Client: How does a nanobody grip a surface where greasy side chains lie among charged ones? My target is the Clostridia UPF0102 protein EV211_11230.

Target sequence: MEDRKLIGNLGEELATGMLYAQGYEILERNFRCKLGEIDIVCAIGDGLVFVEVKTRTSLDHGRPVESVGAGKQHRIRRVAEYYMMTHGRQNADVDFQVIEIIVNQIDRAF

Starting nanobody: QLQLVESGGGLVQAGGSMRLSCAASGSIIDYYMGWHRQAPGKQRELVAAIMGDATYYDDSVKGRFTISRDNTKNTVYLQMNSLKVEDTAVYYCARFEIVHNSYVKYWGQGTQVTVSS

The two are predicted to dock like this:
């Protein structure tokens, strides 16, 4: 459990750095309200972007990575609406993104 | 087209109470509904908002105002207690949502609330 949370935190740090390097302005991390949470809120130009970060490693033996499910998509949209309502961003174009980070560690690689 | 009709405004003495109603012509279930107010010479400001069990209140009204909804009547309420002269404003009902990657607000016509000292 501790390792998975640490890996998730590192994934969010990597995602933040990638967005910054691409020219995004990071407005908020881990924005929360009663209906849910958004991992990263950022801007590029006049656009507002809400980002979900998913991190997994070769230790994950589950099924192939699934897209963000409909229920979570609904919650993310509601949290984004709350952000815009409380931060005066009503005129921005809106985008919803997922950054998936996959780390493969290969034992005995040679 | 969604219509929002506010009612319940009027004149009230400071310390008094008033309840505003906002009747919607369509469903309010999956939308943030809110009350904004605009005092003379000031910008319109968000007072309270509700979706499901989630509520928001501006610091100036916390503990005095309560937002609620009746989904079967497509109606949103604002119960205003311990009213102050500075609460005097036109109060607007709003519904807002993200539609096709744009933030959209639908406004009512407003109802005047005047608090006398």

Consultant: It has to cover nonpolar groups, such as target Met84 and Met85, without stranding nearby charges, such as target Arg78 and Glu81, away from water. Every structure and outcome here is a computed prediction, unverified by measurement. Numbering runs sequentially along each chain, with no antibody scheme, and each trial is compared with the best design so far, the reference.

Client: Is there any binding penalty from Y56K with K105Y?

Consultant: None; the prediction is a bonus, and the pair enters the reference. In CDR2, Tyr56 rests against target Tyr82 and Thr86, whereas lysine only grazes target Met85, Gly88 and Gln90. In CDR3, either residue at 105 just brushes target Gln90. The binder repositions, and its Tyr32 hydrogen-bonds to that glutamine. Neither mutation can be credited alone.

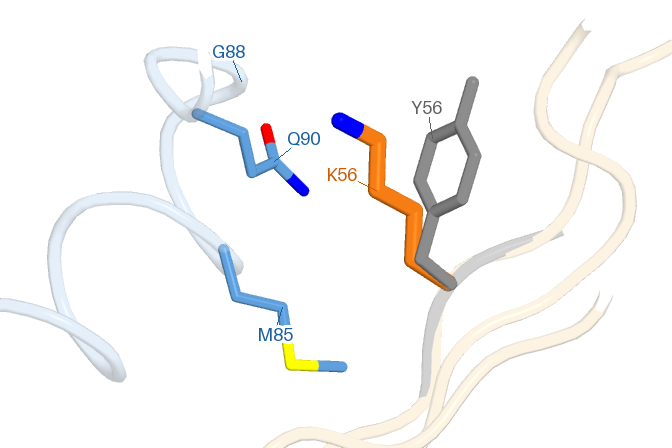
Y56K near target Met85, Gly88 and Gln90, with the old binder overlaid on the new pose, the old side chain gray, the new orange and target residues blue. Each close-up shows one of several predicted models, with close polar atoms joined by dashes; the text goes by what most predictions agree on, which may be fewer bonds.

Client: Is Y32A neutral as far as binding goes?

Consultant: No, it is predicted to be highly detrimental. Tyr32 in CDR1 lies against target Met85 and bonds to target Gln90. Alanine lacks both ring and hydroxyl, and no reliable binding arrangement emerges, so this particular reference may depend on those contacts. Tyrosine stays.

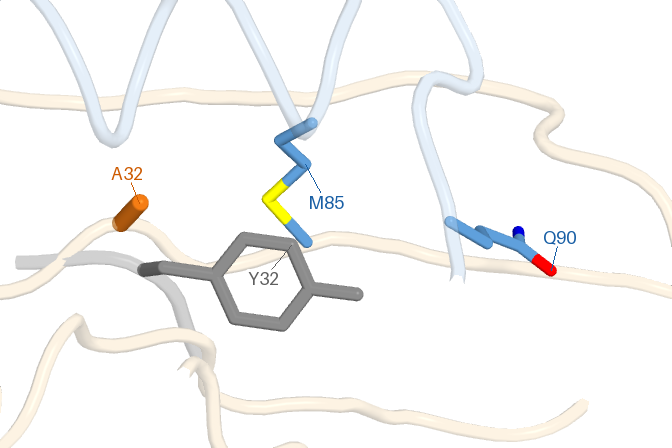
Y32A with target Met85 and Gln90.

Client: What outcome would you anticipate from Y103D?

Consultant: A steep decline in predicted binding. Tyr103 in CDR3 leans on target Asn91 and Ala92, while the aspartate variant cannot be placed with confidence. A short, charged group is probably a poor substitute for a broad ring.

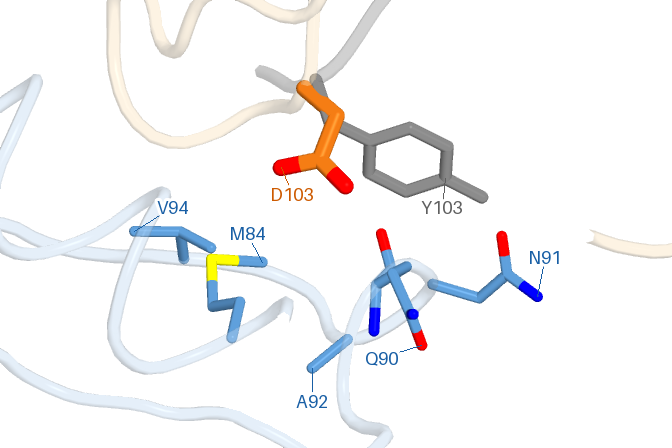
Y103D with target Gln90, Asn91 and Ala92.

Client: Should I expect Y103F to boost binding?

Consultant: No, expect little change, so the reference keeps tyrosine. The binder resettles, its ring moving from target Asn91 and Ala92 to target Glu81, Met84, Met85 and Gln90. Taken with the aspartate result, this suggests that the ring matters and the hydroxyl is dispensable.

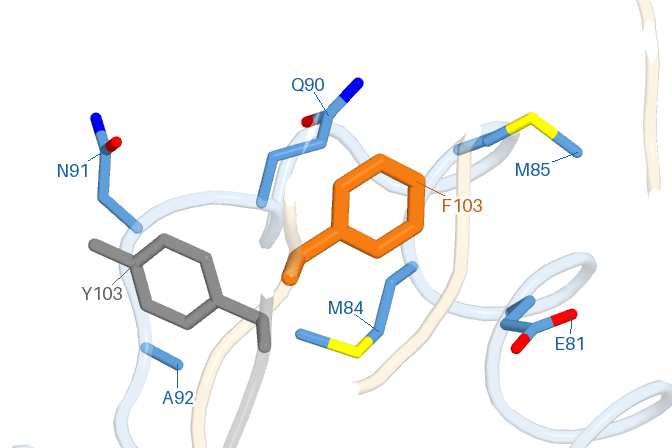
Y103F with target Glu81, Met84, Met85 and Gln90.

Client: Does the variant with Y31W and M51D gain or lose affinity?

Consultant: It loses a great deal of predicted affinity. Tyr31 in CDR1 contacts target Arg78, and Met51 in CDR2 covers target Glu81, Tyr82 and Met85; the variant has no convincing docked position. Aspartate beside that glutamate could be repelled, but the bulkier tryptophan may also be responsible.

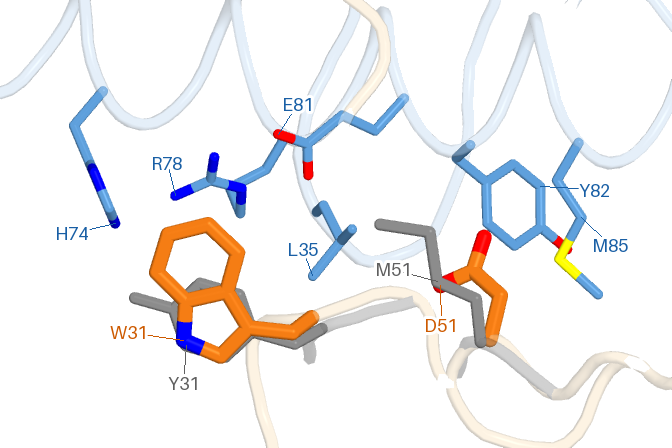
M51D and Y31W overlaid on the earlier design's pose, with target Arg78, Glu81, Tyr82 and Met85.

Client: Tell me what K56Q does to affinity.

Consultant: It leaves modelled affinity about unchanged and is not adopted. Glutamine, like lysine, only skims target Met85, Gly88 and Gln90, so the charge seems unimportant. Binder Asp53 loses its hydrogen bond to target Tyr82 at no evident cost.

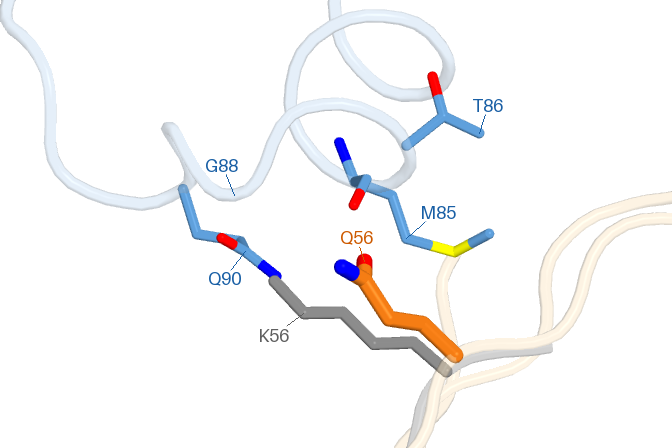
K56Q with target Met85, Gly88 and Gln90.

Client: Any binding penalty from Y32P?

Consultant: None is predicted, and no bonus either, so the reference stands. Tyrosine's contacts with target Met85 and Gln90 give way to proline's with target Glu81 and Tyr82. The binder moves, bringing its framework Leu46 onto target Met85. Apparently another seating can compensate for the missing ring.

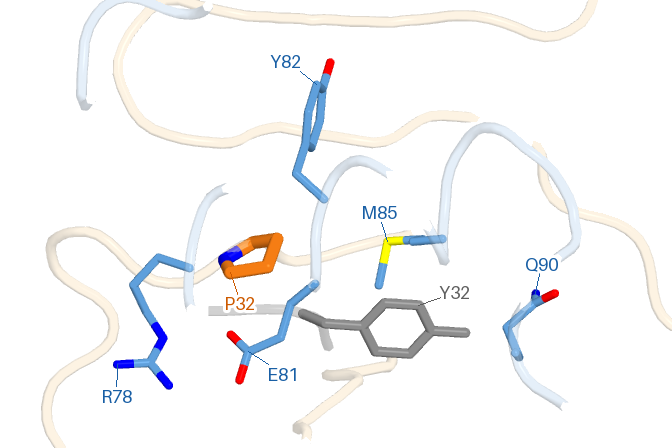
Y32P with target Glu81, Tyr82, Met85 and Gln90.

Client: Is D53L a neutral change?

Consultant: No, it is very damaging to computed binding. Asp53 in CDR2 forms a salt bridge with target Lys34 and a hydrogen bond with target Tyr82. Leucine's side chain can make neither, and no dependable complex emerges.

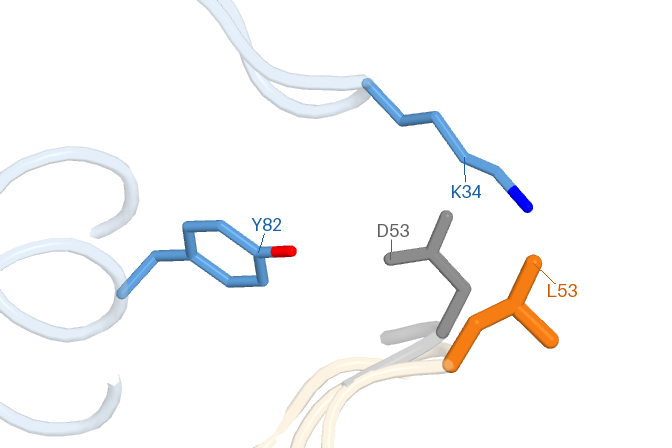
D53L with target Lys34 and Tyr82.

Client: And what would you anticipate from D53V?

Consultant: A large predicted decline, again without a trustworthy pose, so Asp53 stays. Valine is smaller than leucine, which points to lost polarity more than bulk. Since K56Q sheds the bond to target Tyr82 harmlessly, pairing with target Lys34 may matter more.

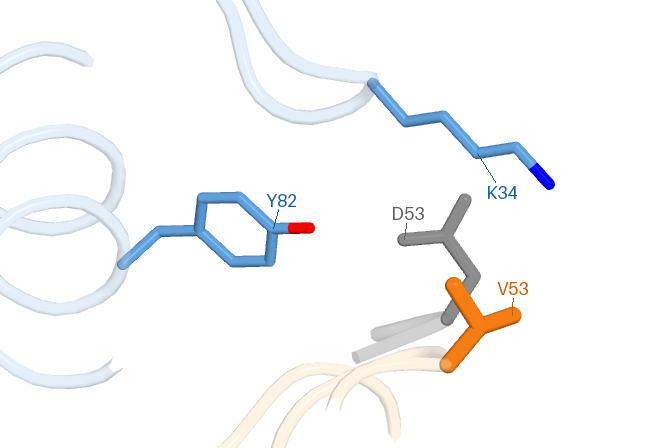
D53V with target Lys34 and Tyr82.

Client: Should I expect H100G to boost binding?

Consultant: Yes, a boost is expected, and it joins the reference. This CDR3 position hydrogen-bonds to target Arg77 through its backbone, with either residue. Elsewhere, binder Ala54 gains contact with target Met85. Glycine may let the loop bend more comfortably, though the local contacts don't explain the gain.

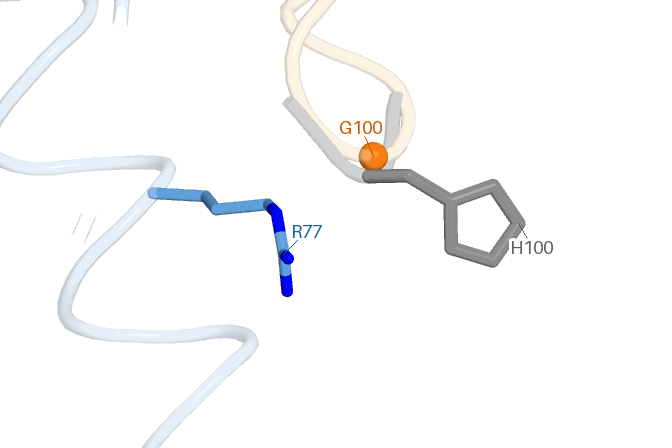
H100G with target Arg77.

Client: On this reference, does Y32A gain or lose affinity?

Consultant: It gains predicted affinity and is carried forward. Tyrosine here touches target Met85 and Gln90 without the earlier hydrogen bond; alanine instead meets target Glu81 and Tyr82. As the pose adjusts, binder Met51 reaches target Leu35 and Arg78. Only H100G separates this from the earlier, heavily penalized Y32A trial, so the effect of position 32 appears to depend on CDR3.

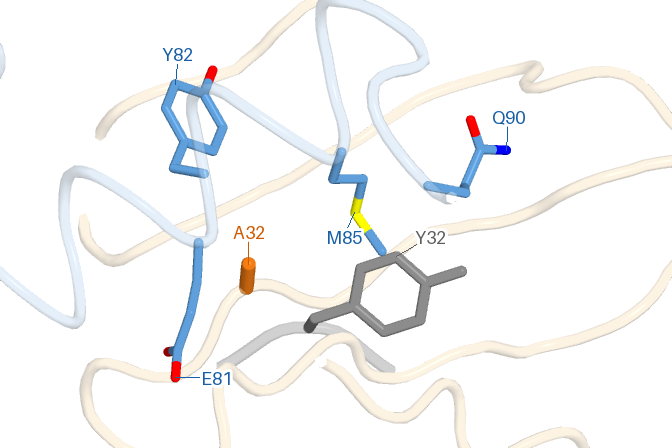
Y32A with target Glu81, Tyr82, Met85 and Gln90.

Client: Tell me what A49V does to affinity.

Consultant: It lowers predicted affinity sharply. Ala49 in CDR2 sits against target Met85, and valine additionally touches target Tyr82 and Thr86. More contact need not mean a better fit: the branched side chain may crowd the target helix.

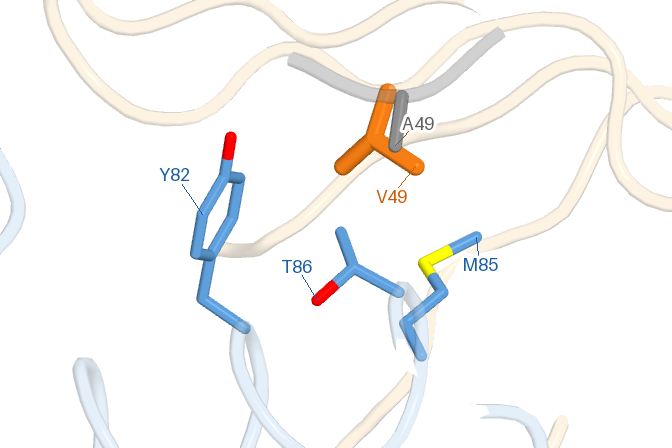
A49V with target Tyr82, Met85 and Thr86.

Client: Any binding penalty from A49I?

Consultant: Yes, a heavy predicted penalty, so alanine remains. Isoleucine still meets target Met85, but the binder is displaced, and its Asp53, Lys56 and Phe96 lose their respective contacts with target Lys34, Thr86 and Met84. Both substitutions suggest that room is tight.

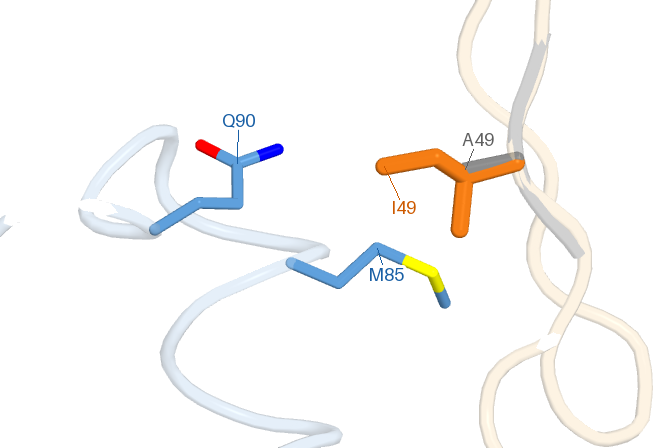
A49I near target Met85 and Gln90, with the old binder overlaid on the new pose.

Client: Is I98N neutral for binding?

Consultant: No, it is modelled as severely detrimental. Ile98 in CDR3 nestles among target Ala80, Glu81, Met84, Val94 and Phe96, with a backbone hydrogen bond to the glutamate. With asparagine, the binder finds no credible placement. This largely nonpolar pocket between helix and strand probably cannot repay an amide for shedding its water.

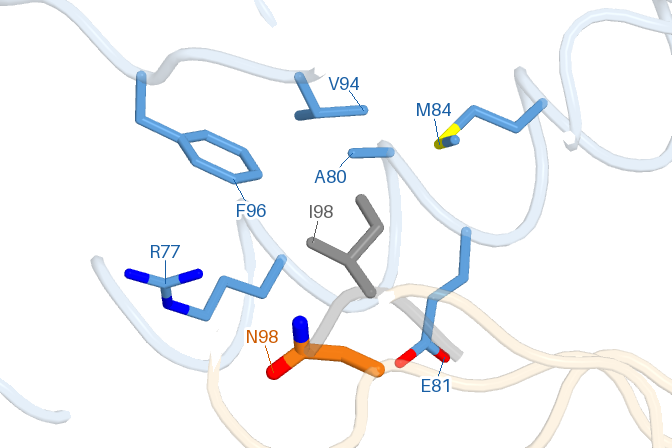
I98N with target Ala80, Glu81, Met84, Val94 and Phe96.

Client: If D30K goes into the binder, what would you anticipate?

Consultant: A decline in computed binding. Asp30 in CDR1 touches target Leu35; lysine exchanges that for a backbone hydrogen bond to target Arg78. Bringing a positive charge near that arginine plausibly outweighs the new bond.

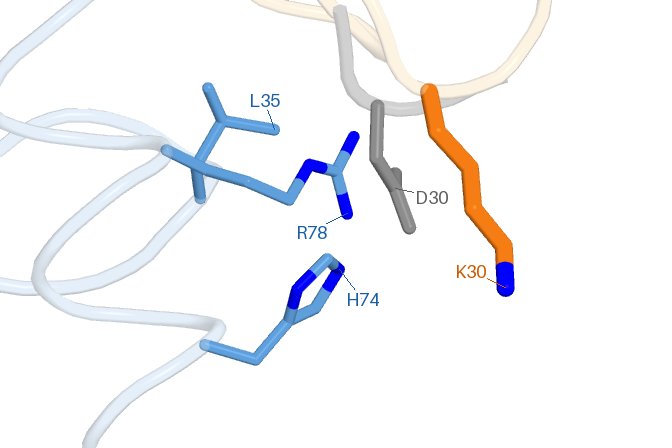
D30K with target Leu35, His74 and Arg78.

Client: Should I expect a boost from T55F?

Consultant: Yes, stronger binding is predicted, and this becomes the reference. Threonine and phenylalanine at this CDR2 position make the same backbone hydrogen bond to target Tyr82. The gains lie elsewhere: binder Asp30 forms a salt bridge with target Arg78, while binder Leu46 and Ala54 reach target Thr86 and Leu35, respectively. The benefit therefore looks indirect.

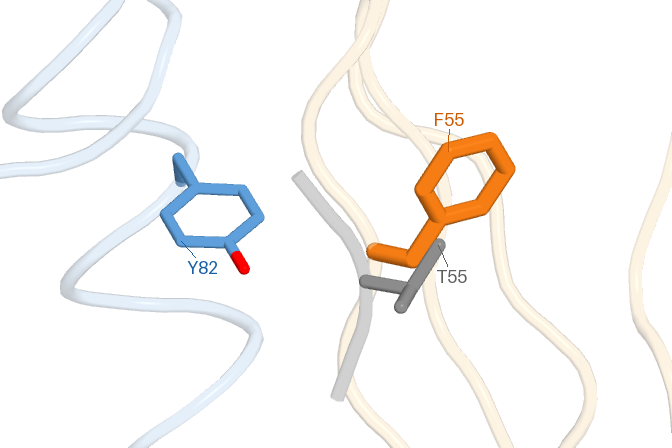
T55F with target Tyr82.

Client: Does the G52F variant gain or lose affinity?

Consultant: It loses much of its modelled affinity. Gly52 in CDR2 lies just within reach of target Leu35 and Arg78. Phenylalanine presses on that leucine, but the new contacts of binder Leu46 and Ala54 disappear, along with the backbone bond from binder Phe55. The loop may need glycine's small size or flexibility.

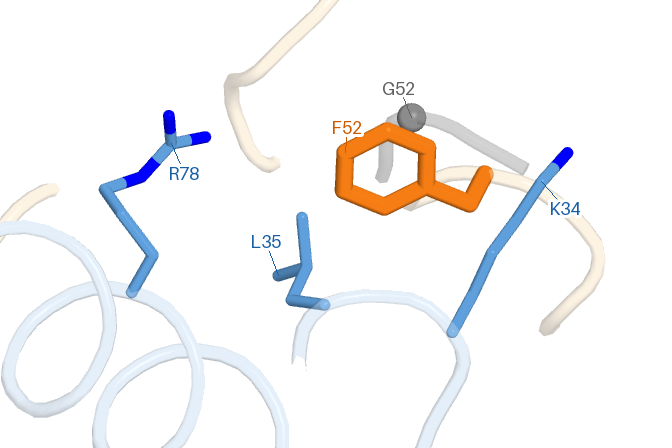
G52F with target Lys34, Leu35 and Arg78.

Client: Tell me what F96L with I98R does to affinity.

Consultant: The pair lowers predicted affinity. In CDR3, Leu96 retains the phenylalanine's contacts with target Met84 and Met85 but loses target Glu81. Binder Arg98 gives up isoleucine's pocket contacts and approaches the likewise positive target Arg77. Lost packing and repulsion are plausible causes, although the mutations' effects cannot be separated.

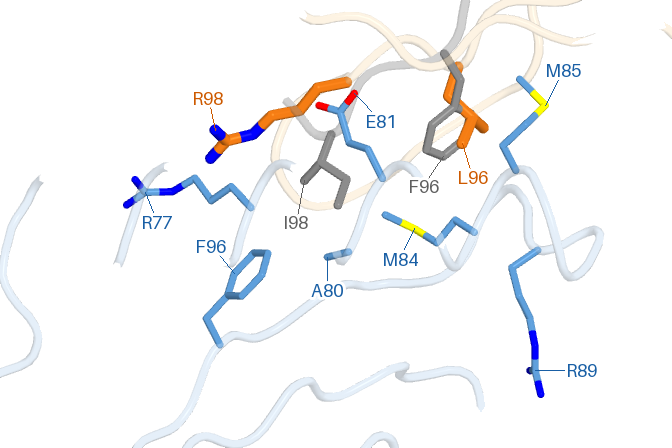
I98R and F96L with target Arg77, Glu81, Met84 and Met85.

Client: Which design comes out best overall?

Consultant: The one carrying Y56K, K105Y, H100G, Y32A and T55F. It is predicted to bind far better than the start, with a confidently modelled interface.

Final sequence: QLQLVESGGGLVQAGGSMRLSCAASGSIIDYAMGWHRQAPGKQRELVAAIMGDAFKYDDSVKGRFTISRDNTKNTVYLQMNSLKVEDTAVYYCARFEIVGNSYVYYWGQGTQVTVSS

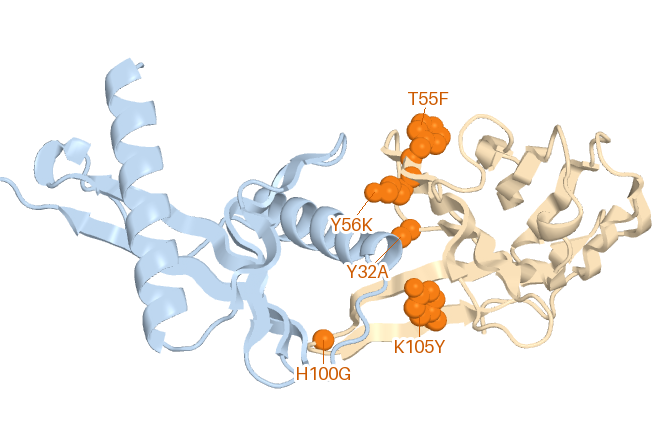
The whole final complex, with the target pale blue, the binder pale orange and side chains that differ from the start as orange spheres.

Client: So what does this target want from a binder?

Consultant: The predictions favor a nonpolar center: binder Ile98 in the pocket between helix and strand, binder Phe96 over target Met84 and Met85, and an aromatic ring at binder position 103. Binder Met51 spans target Leu35 and the helix, while binder Asn101 pairs backbones with target Val94. At the rim, they favor aspartates at binder positions 30 and 53, facing target Arg78 and Lys34.

They also favor small binder residues: Ala49, Gly52, Gly100 and, once that last glycine is present, Ala32. Binder Phe55 seems to help indirectly. Avoid bulk at binder positions 49 and 52, polar or charged side chains at 98, aspartate at 103, greasy replacements at 53, and positive charge beside the target's arginines.